The starting design is a 64-residue minibinder, and the model finds no confident way to seat it on its target, a methyltransferase small domain-containing protein from Pleistophoridae. The target sequence used may cover just one domain of that protein.

Target sequence: MALFYLPSEDTYTLLDTMRGEELKDKVIVEIGTGSATIINTFLRFNHCLATDINPHALRNAKCDAIQSNLLSNLRQTEIDVIIFNPPYLNEQVAQCEQKKPCEKCLEICSYAGGKDGSEVIWQFLKAVRTKEFYLLVIRLNKINVEHIPGYDVRVIRQRAILGETIYILHGVRKN

Starting design: MKRLKIEIKRFLPEVGPLVLVLLRDENGNVVDTLLWRRARPRGMTDEEIRREAEREFEEEEEER

Predicted complex (target, then binder):
């Protein structure tokens, strides 16, 4: 299934990209840390903070970790870099029709990005104010980097996979 | 109504001084976060950091 392959490949693509950036002496925040594979690689030379809407994912981080929905409880003033692998699939956000465990809702939040898979992505892009960000998107999301306000955004990595393409966007704030 | 607690974390000097200040609700959830990269010199105590953080958290709340 395409869904099954994307999560593995997206993490590897983002990790390979971030290693090439040689981040040092930065305050780095990862939104949606999940397995914490990405943020845990930067601990030696950077101040790191991991966030995830799923409190169980926080246990994977070897740095400070807080539960957060995107940037809602995080002041950005001293953050140098945000890294975000968003829920990017074209699925309705919060599809839990059951009144029961948040576990199903948390699972859906891990992959469901809304219409075109881009609703959560745009919530982030409209809220972010840090000097830099690294953002994973896919071709389905139809993100036009020239329409992202406030940042010079480039595609710094592109990886074709079965039926889709992963892009890593690097945004540098224009001021 | 809500009782908020401030938690201060000082990072190791190896990477450079950073203070992480967490504002938590009564259930332990973080509701606001403040980072200070230009680590306060050794002359600031945790109490002084708390007071400054309280001021900054309060000020932005009012402006919103």
């Amino acid at each position: 299934m395409a869904l099954f392959y994307l999560p593995s490949e997206d993490t590897y693509t983002l990790l390979d990209t971030m290693r090439g950036e040689e981040l040092k002496d930065k305050v780095i925040v990862e939104i949606g840390t999940g397995s914490a594979t990405i943020i845990n690689t930067f601990l030696r030379f950077n101040h790191c903070l991991a966030t995830d809407i799923n409190p169980h994912a926080l246990r994977n981080a070897k740095c400070d970790a807080i539960q957060s929905n995107l940037l809602s409880n995080l002041r950005q003033t001293e953050i140098d870099v945000i890294i975000f692998n968003p829920p990017y699939l074209n699925e309705q956000v919060a599809q839990c029709e059951q009144k029961k465990p948040c576990e199903k809702c948390l699972e859906i939040c891990s992959y469901a990005g809304g219409k075109d898979g881009s609703e959560v992505i745009w919530q982030f892009l409209k809220a972010v104010r840090t000097k830099e960000f690294y953002l994973l998107v896919i071709r389905l999301n139809k993100i036009n980097v020239e329409h992202i306000p406030g940042y010079d955004v480039r595609v710094i990595r592109q990886r074709a996979i079965l039926g889709e393409t992963i892009y890593i966007l690097h945004g540098v704030r224009k001021n | 109504m809500k009782r908020l607690k401030i938690e201060i974390k000082r990072f190791l000097p190896e990477v450079g001084p950073l203070v992480l200040v967490l504002l938590r609700d009564e259930n332990g959830n973080v509701v606001d976060t403040l980072l200070w990269r230009r680590a306060r010199p050794r002359g600031m105590t945790d109490e002084e950091i708390r007071r400054e953080a309280e001021r900054e958290f309060e000020e932005e709340e009012e402006e919103r």

All structures and changes in binding here are computed, not measured. Each candidate is compared with the parent sequence, the best design up to that point.

Carrying L35->R, the binder is predicted to bind worse than the parent sequence. The mutation puts a long, charged side chain in place of a hydrophobic one on the binder's third strand. Neither version has a reliable pose, so contacts cannot explain the drop. The starting design remains the parent.

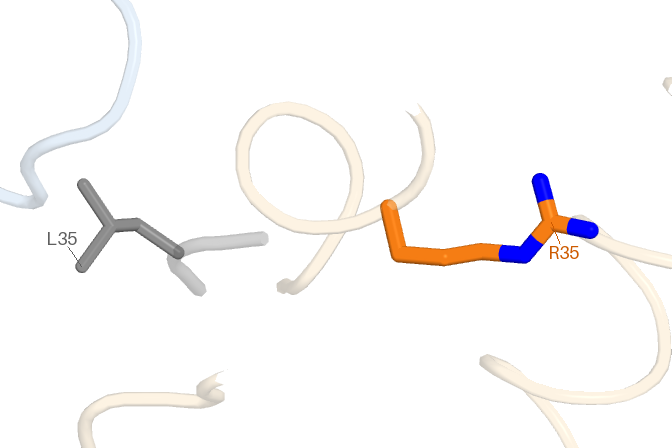
L35->R, with the old binder laid onto the new pose and no target residue near enough to draw; in close-ups the old side chain is gray, the new one orange and the target's residues blue. Each close-up shows one of several predicted models, with close polar atoms joined by dashes; the description keeps to bonds found in a majority of the models.

The F11->Y/L35->I variant's modelled grip on the target is tighter than before, and a defined pose appears. On the binder's first strand, Y11 lies against target H47 and hydrogen-bonds to target D64, using a hydroxyl that phenylalanine lacks. On the third strand, I35 rests against target E78. Either mutation or both could be responsible, and the pair is carried forward.

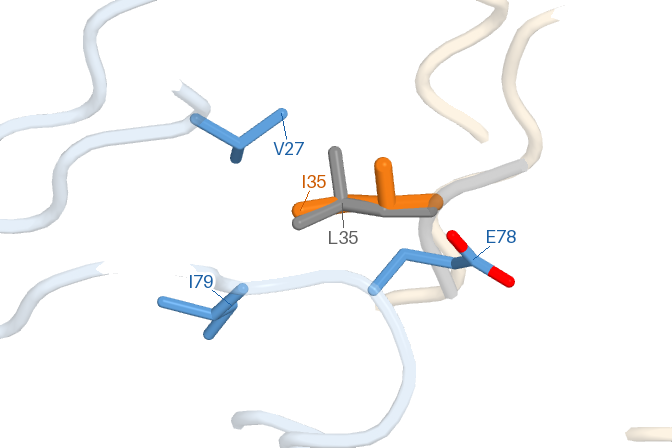
L35->I beside target V27, E78 and I79.

R37->L leaves the design a much weaker binder in the prediction. In the parent, this third-strand arginine packs against target V27 and E78, hydrogen-bonds to the E78 backbone, and forms salt bridges with E78 and D80. Leucine can supply none of the polar interactions, which probably explains why the pose becomes uncertain. R37 stays.

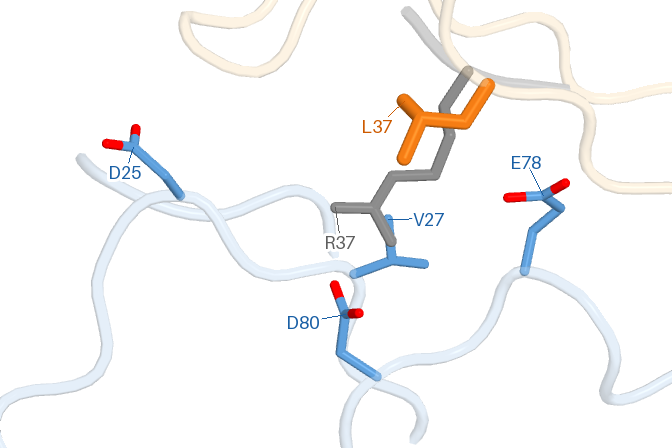
R37->L near target D25, V27, E78 and D80.

Next is L18->I/D32->E; binding to the target drops sharply, per model. Before the change, L18 on the binder's second strand touches target H47, while D32 on the third lies against target R75 and pairs with its charge. Both substitutions are conservative, yet no dependable pose remains. This candidate cannot separate their effects, and both are discarded.

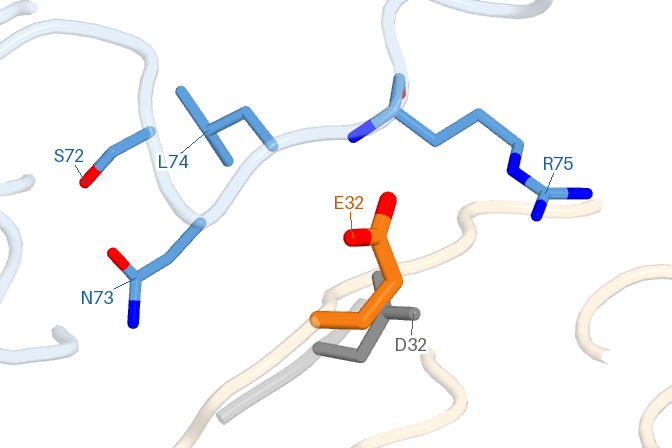
D32->E with target S72, N73, L74 and R75.

Consider V30->I/T33->V, which the model expects to worsen binding. In a binder loop, I30 keeps valine's packing on target I66 and its backbone hydrogen bond to target N73. On the third strand, V33 keeps the backbone pairing with N73 and the contact with target L74, and adds backbone pairing with target R75 and packing on I66. However, it lacks the threonine hydroxyl that bonded to the N73 backbone.

Elsewhere, binder I35 gains target V27 and I79, binder Y11 leaves target H47, and binder E61 loses a salt bridge to target R129. The added hydrophobic contact apparently does not repay the losses, though neither mutation can be singled out. The parent is unchanged.

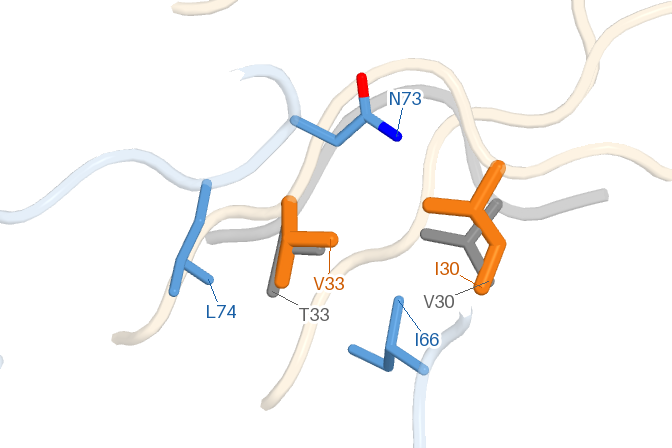
V30->I/T33->V against target I66, N73 and L74.

Due to L20->V, the predicted interaction is undermined. Leucine on the binder's second strand packs against target D64, whereas the shorter valine only grazes D64 and I66. The surroundings shift too: binder Y11 trades packing on target H47 for D64, binder L22 reaches target I66, and binder I35 reaches target I79. Leucine's extra length seems useful here, and it is retained.

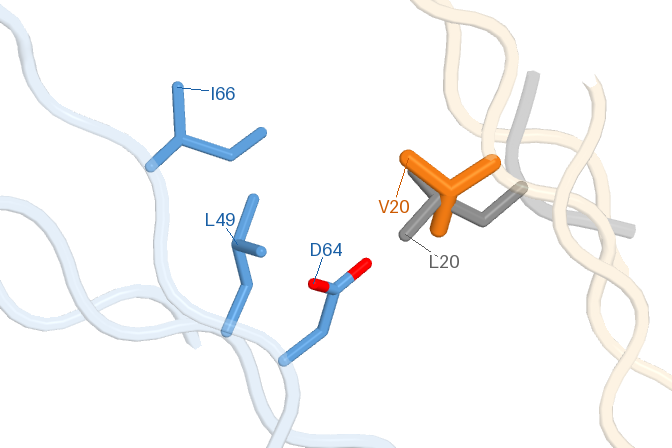
L20->V facing target L49, D64 and I66.

With I35->P, the binder is computed to bind far worse than the parent sequence. Isoleucine rested on target E78, but the proline variant has no settled position. Proline lacks a backbone NH and restricts the chain's angles, so it plausibly distorts the third strand, which carries much of the interface. The mutation is dropped.

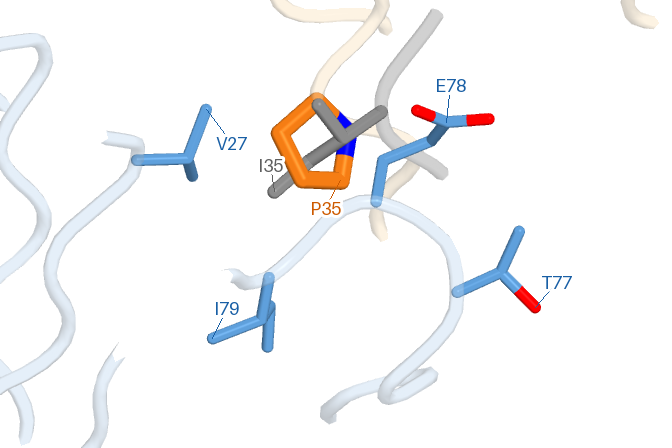
I35->P alongside target V27, T77, E78 and I79.

The D32->E variant's predicted hold on the target is far looser than before. The charge is the same and the side chain just one carbon longer, yet the model can no longer place the binder with confidence. Aspartate's packing and salt bridge with target R75 may depend on its short reach. This mutation alone would be enough to account for the L18->I/D32->E result, leaving the effect of L18->I unknown. D32 stays.

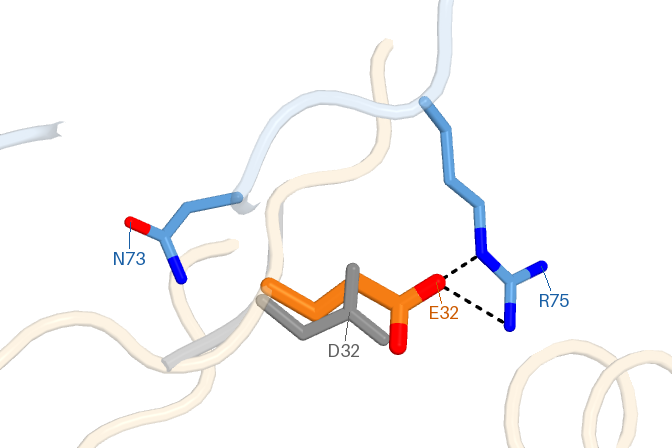
D32->E next to target N73 and R75.

R37->I/F57->V makes for a much weaker binder, as modelled, with no trustworthy pose. Isoleucine cannot reproduce arginine's salt bridges to target E78 and D80, which echoes the leucine result. F57, in the binder's helix, hydrogen-bonded to target R75 through its backbone, and shrinking its side chain could also disturb that region. The two effects cannot be separated, and neither mutation is kept.

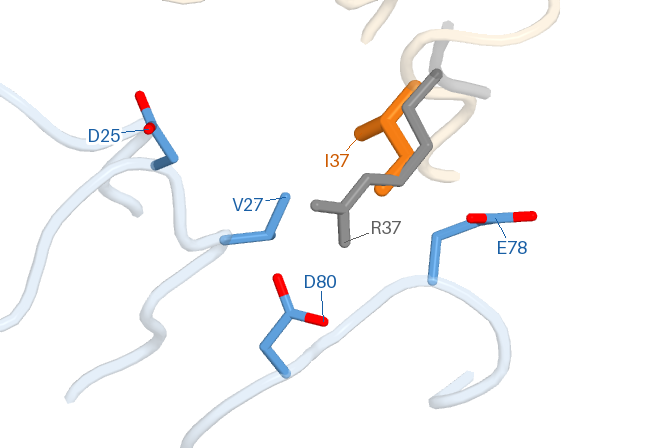
R37->I among target D25, V27, E78 and D80.

The next candidate is K9->R/R37->E; computed binding to the target falls. On the binder's first strand, R9 preserves lysine's salt bridge to target D64. E37 gives up arginine's contacts and brings a negative charge close to target E78, making it the likelier cause. The pose survives, with binder T33 now touching target I66 and binder I35 touching target V27 and I79. The contacts do not explain why this charge reversal costs less than leucine did. The parent stands.

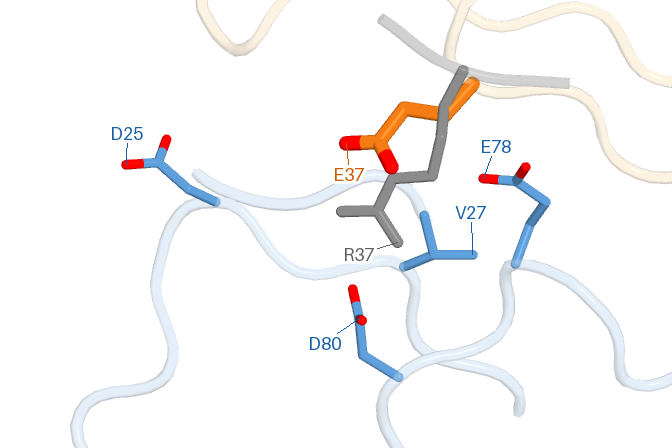
R37->E near target D25, V27, E78 and D80.

Take D32->Y, which is predicted to weaken binding. A bulky, neutral ring replaces the third-strand carboxylate that paired with target R75, and the pose becomes unclear. Losing the salt bridge is a plausible cause, although the larger drop with glutamate suggests that fit matters as well as charge. Aspartate is retained.

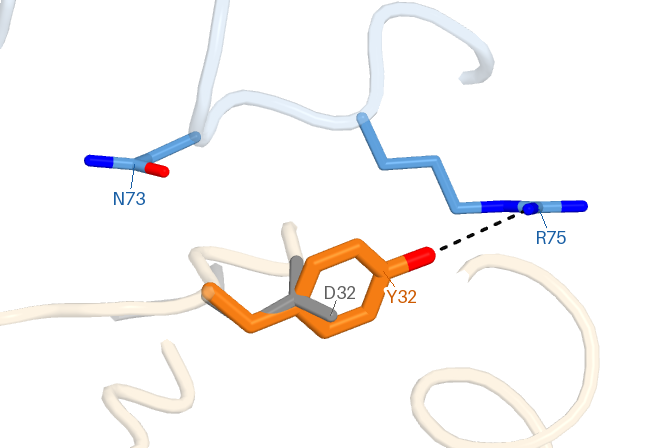
D32->Y by target N73 and R75.

Owing to I35->Y, the modelled interaction is reinforced. Isoleucine touched only target E78, while tyrosine extends from the third strand to target V27, H47, L49 and I79 and hydrogen-bonds to H47. A large ring with a polar tip seems well suited to this mostly hydrophobic patch with a histidine in it. Binder E61 loses its salt bridge to target R129, but the candidate still becomes the parent sequence.

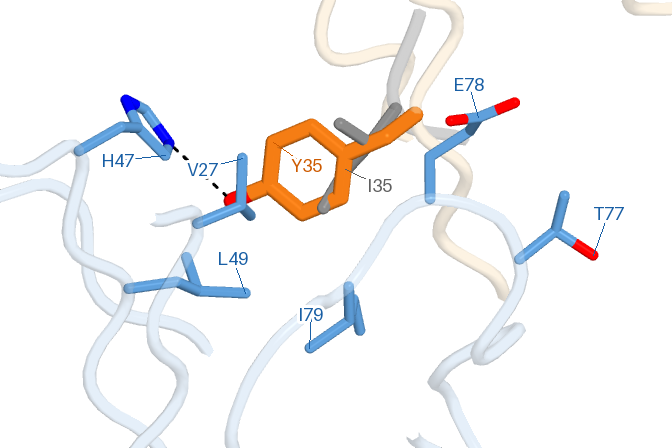
I35->Y with target V27, H47, L49, T77, E78 and I79.

Carrying V30->F, the binder is expected to bind far worse than the parent sequence. The loop valine sat against target I66, with its backbone bonded to target N73, and phenylalanine leaves no convincing pose. The earlier isoleucine variant preserved both contacts, so the spot may hold a small branched side chain but lack room for a ring. V30 stays.

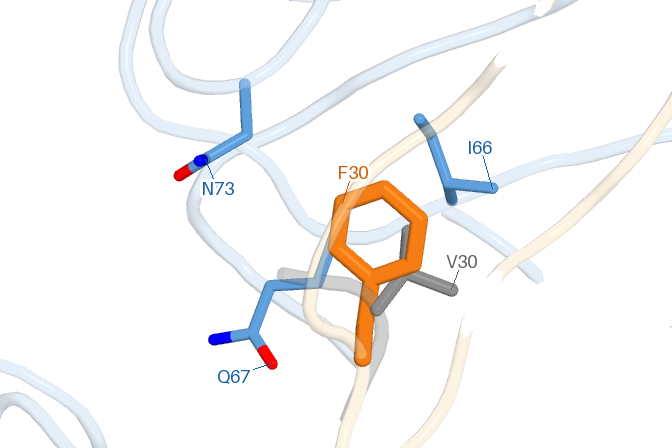
V30->F beside target I66, Q67 and N73.

The T33->D/E56->Y variant's computed grip is much looser than before, and its placement is uncertain. In the parent, binder T33 pairs backbone to backbone with target N73 and R75, bonds to the N73 backbone through its hydroxyl, and packs on target L74. Aspartate is a poor strand former and would put a charge near that leucine. In the binder's helix, E56 bonded to R75 through its backbone. Either mutation could do the damage, and both are set aside.

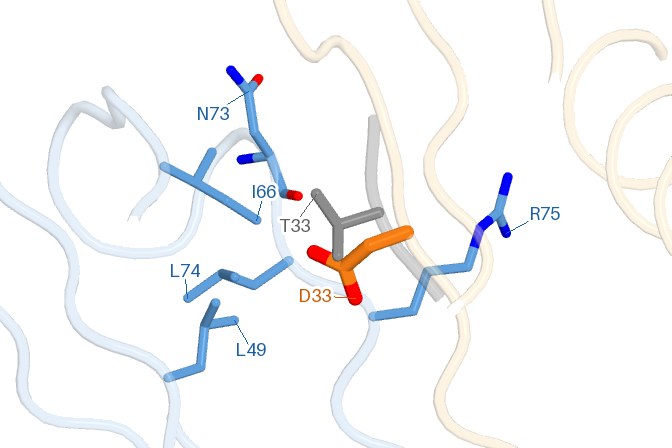
T33->D among target L49, I66, N73, L74 and R75.

K9->R/Y11->A leaves a far weaker binder, according to the model. Binder R9 keeps lysine's packing and salt bridge with target D64. A11, however, scarcely reaches target H47 and cannot make tyrosine's hydrogen bond to D64. Binder E14 and V15 also move away from target D25, and binder T33 loses its backbone pairing with target R75. Removing the tyrosine is the likelier cause, though it is not tested alone. The parent keeps K9 and Y11.

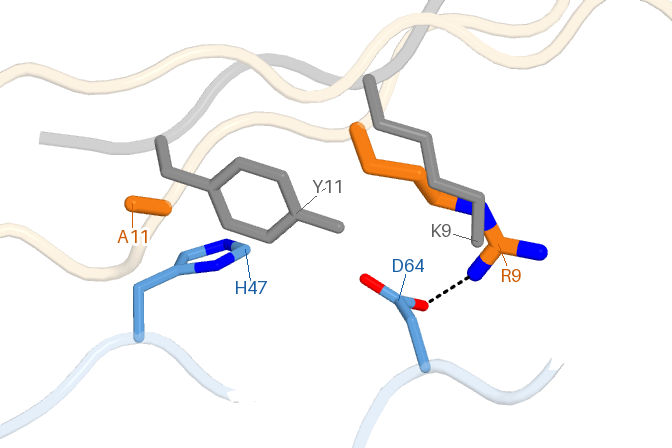
K9->R/Y11->A facing target H47 and D64.

D32->Y is tried again, now with Y35 in the parent; binding drops, per model. This time there is a pose to read: Y32 lies against target N73 and R75, without the salt bridge. Binder V30 and T33 each lose a hydrogen bond to N73, and binder E56 loses its bond to R75. Binder L22 gains target I66, and binder Y35 gains packing on target E78 and a backbone bond to R75. These gains apparently cannot replace the polar network around aspartate, so D32 stays.

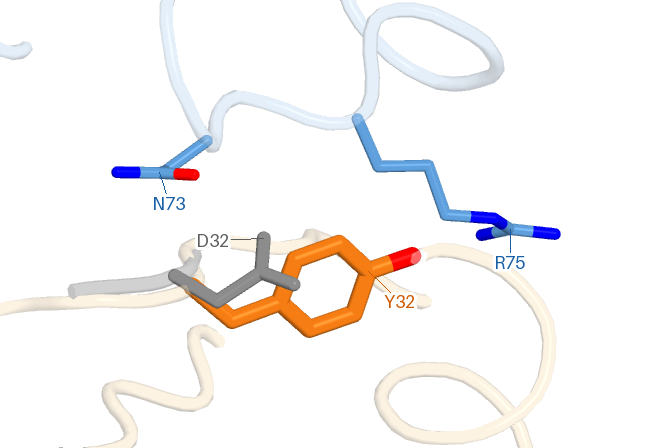
D32->Y against target N73 and R75.

Consider V31->S/E61->Q, which is expected to worsen binding greatly. V31, on the binder's third strand, only brushed target N73, while E61 in the helix packed on target R75 and hydrogen-bonded to the backbone of target Q76. The variant cannot be placed reliably. Serine may weaken the strand, or the lost negative charge may matter beside R75, but the contacts do not settle it. Neither mutation is kept.

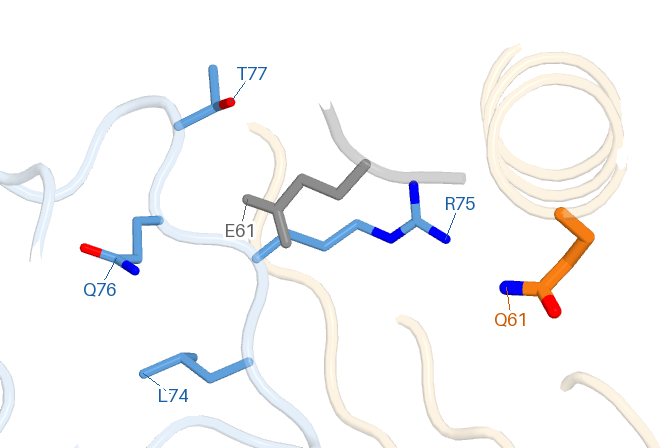
E61->Q with target L74, R75, Q76 and T77, the variant laid onto the earlier design's pose.

With V15->S, the predicted interaction is strengthened. Valine, in the loop between the binder's first two strands, simply rested against target D25. Serine hydrogen-bonds to that residue through both its side chain and its backbone. A small hydrogen-bond donor is a natural partner for aspartate, which probably explains the gain. S15 joins the parent sequence.

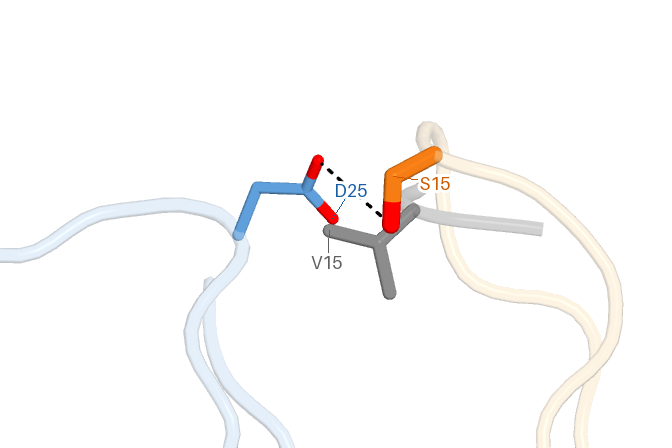
V15->S next to target D25.

Carrying P13->M, the binder is predicted to bind better than the parent sequence. Proline, in the same loop, made only glancing contact with target D25. The longer, flexible methionine lies across target D25, K26, V27 and H47. It appears to extend the packed surface around V27 and H47, which binder Y35 also touches, and it is carried forward.

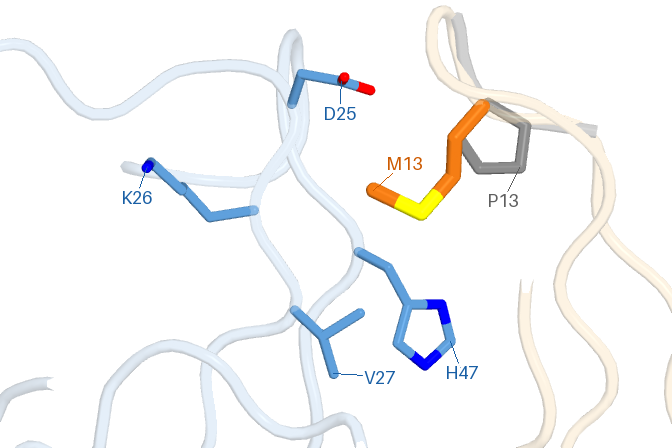
P13->M across target D25, K26, V27 and H47.

The best design overall is this last candidate, which differs from the start by F11->Y/P13->M/V15->S/L35->Y. It has a confidently modelled interface and is predicted to bind far better than the starting design.

Final design: MKRLKIEIKRYLMESGPLVLVLLRDENGNVVDTLYWRRARPRGMTDEEIRREAEREFEEEEEER

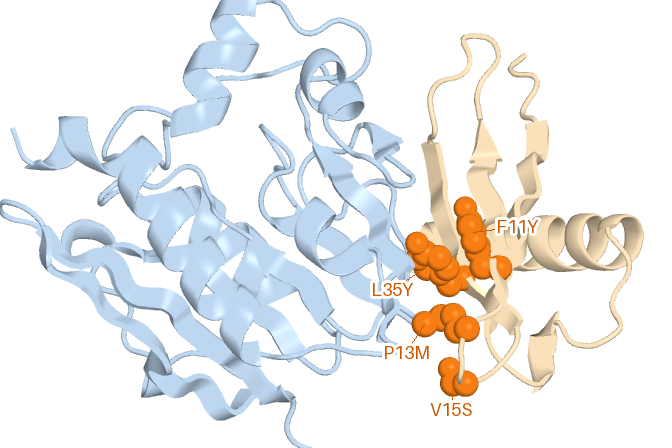
The whole final complex, with the target in pale blue, the binder in pale orange and the side chains that differ from the start as orange spheres.

For this target, the predictions favor a binder whose third strand pairs with the backbone of target N73 and R75, flanked by closely fitted side chains. On the binder, that means a compact valine at 30 against target I66, a short aspartate at 32 for target R75, and threonine at 33, whose hydroxyl bonds to the N73 backbone. Arginine is preferred at 37, beside the target's acidic E78 and D80.

The surface around target V27 and H47 favors large side chains: tyrosine at binder position 35, which also reaches target I79, and methionine at 13, with binder L18 alongside. Target D64 is met by the binder's Y11, K9 and L20, and target D25 prefers serine to valine at binder position 15.

The predictions argue against proline or arginine at binder position 35, a ring at 30, glutamate or tyrosine at 32, and shortening L20 or replacing R37. Removing the ring at 11 or the hydroxyl at 33 also looks unfavorable, though those changes appear only in double mutants.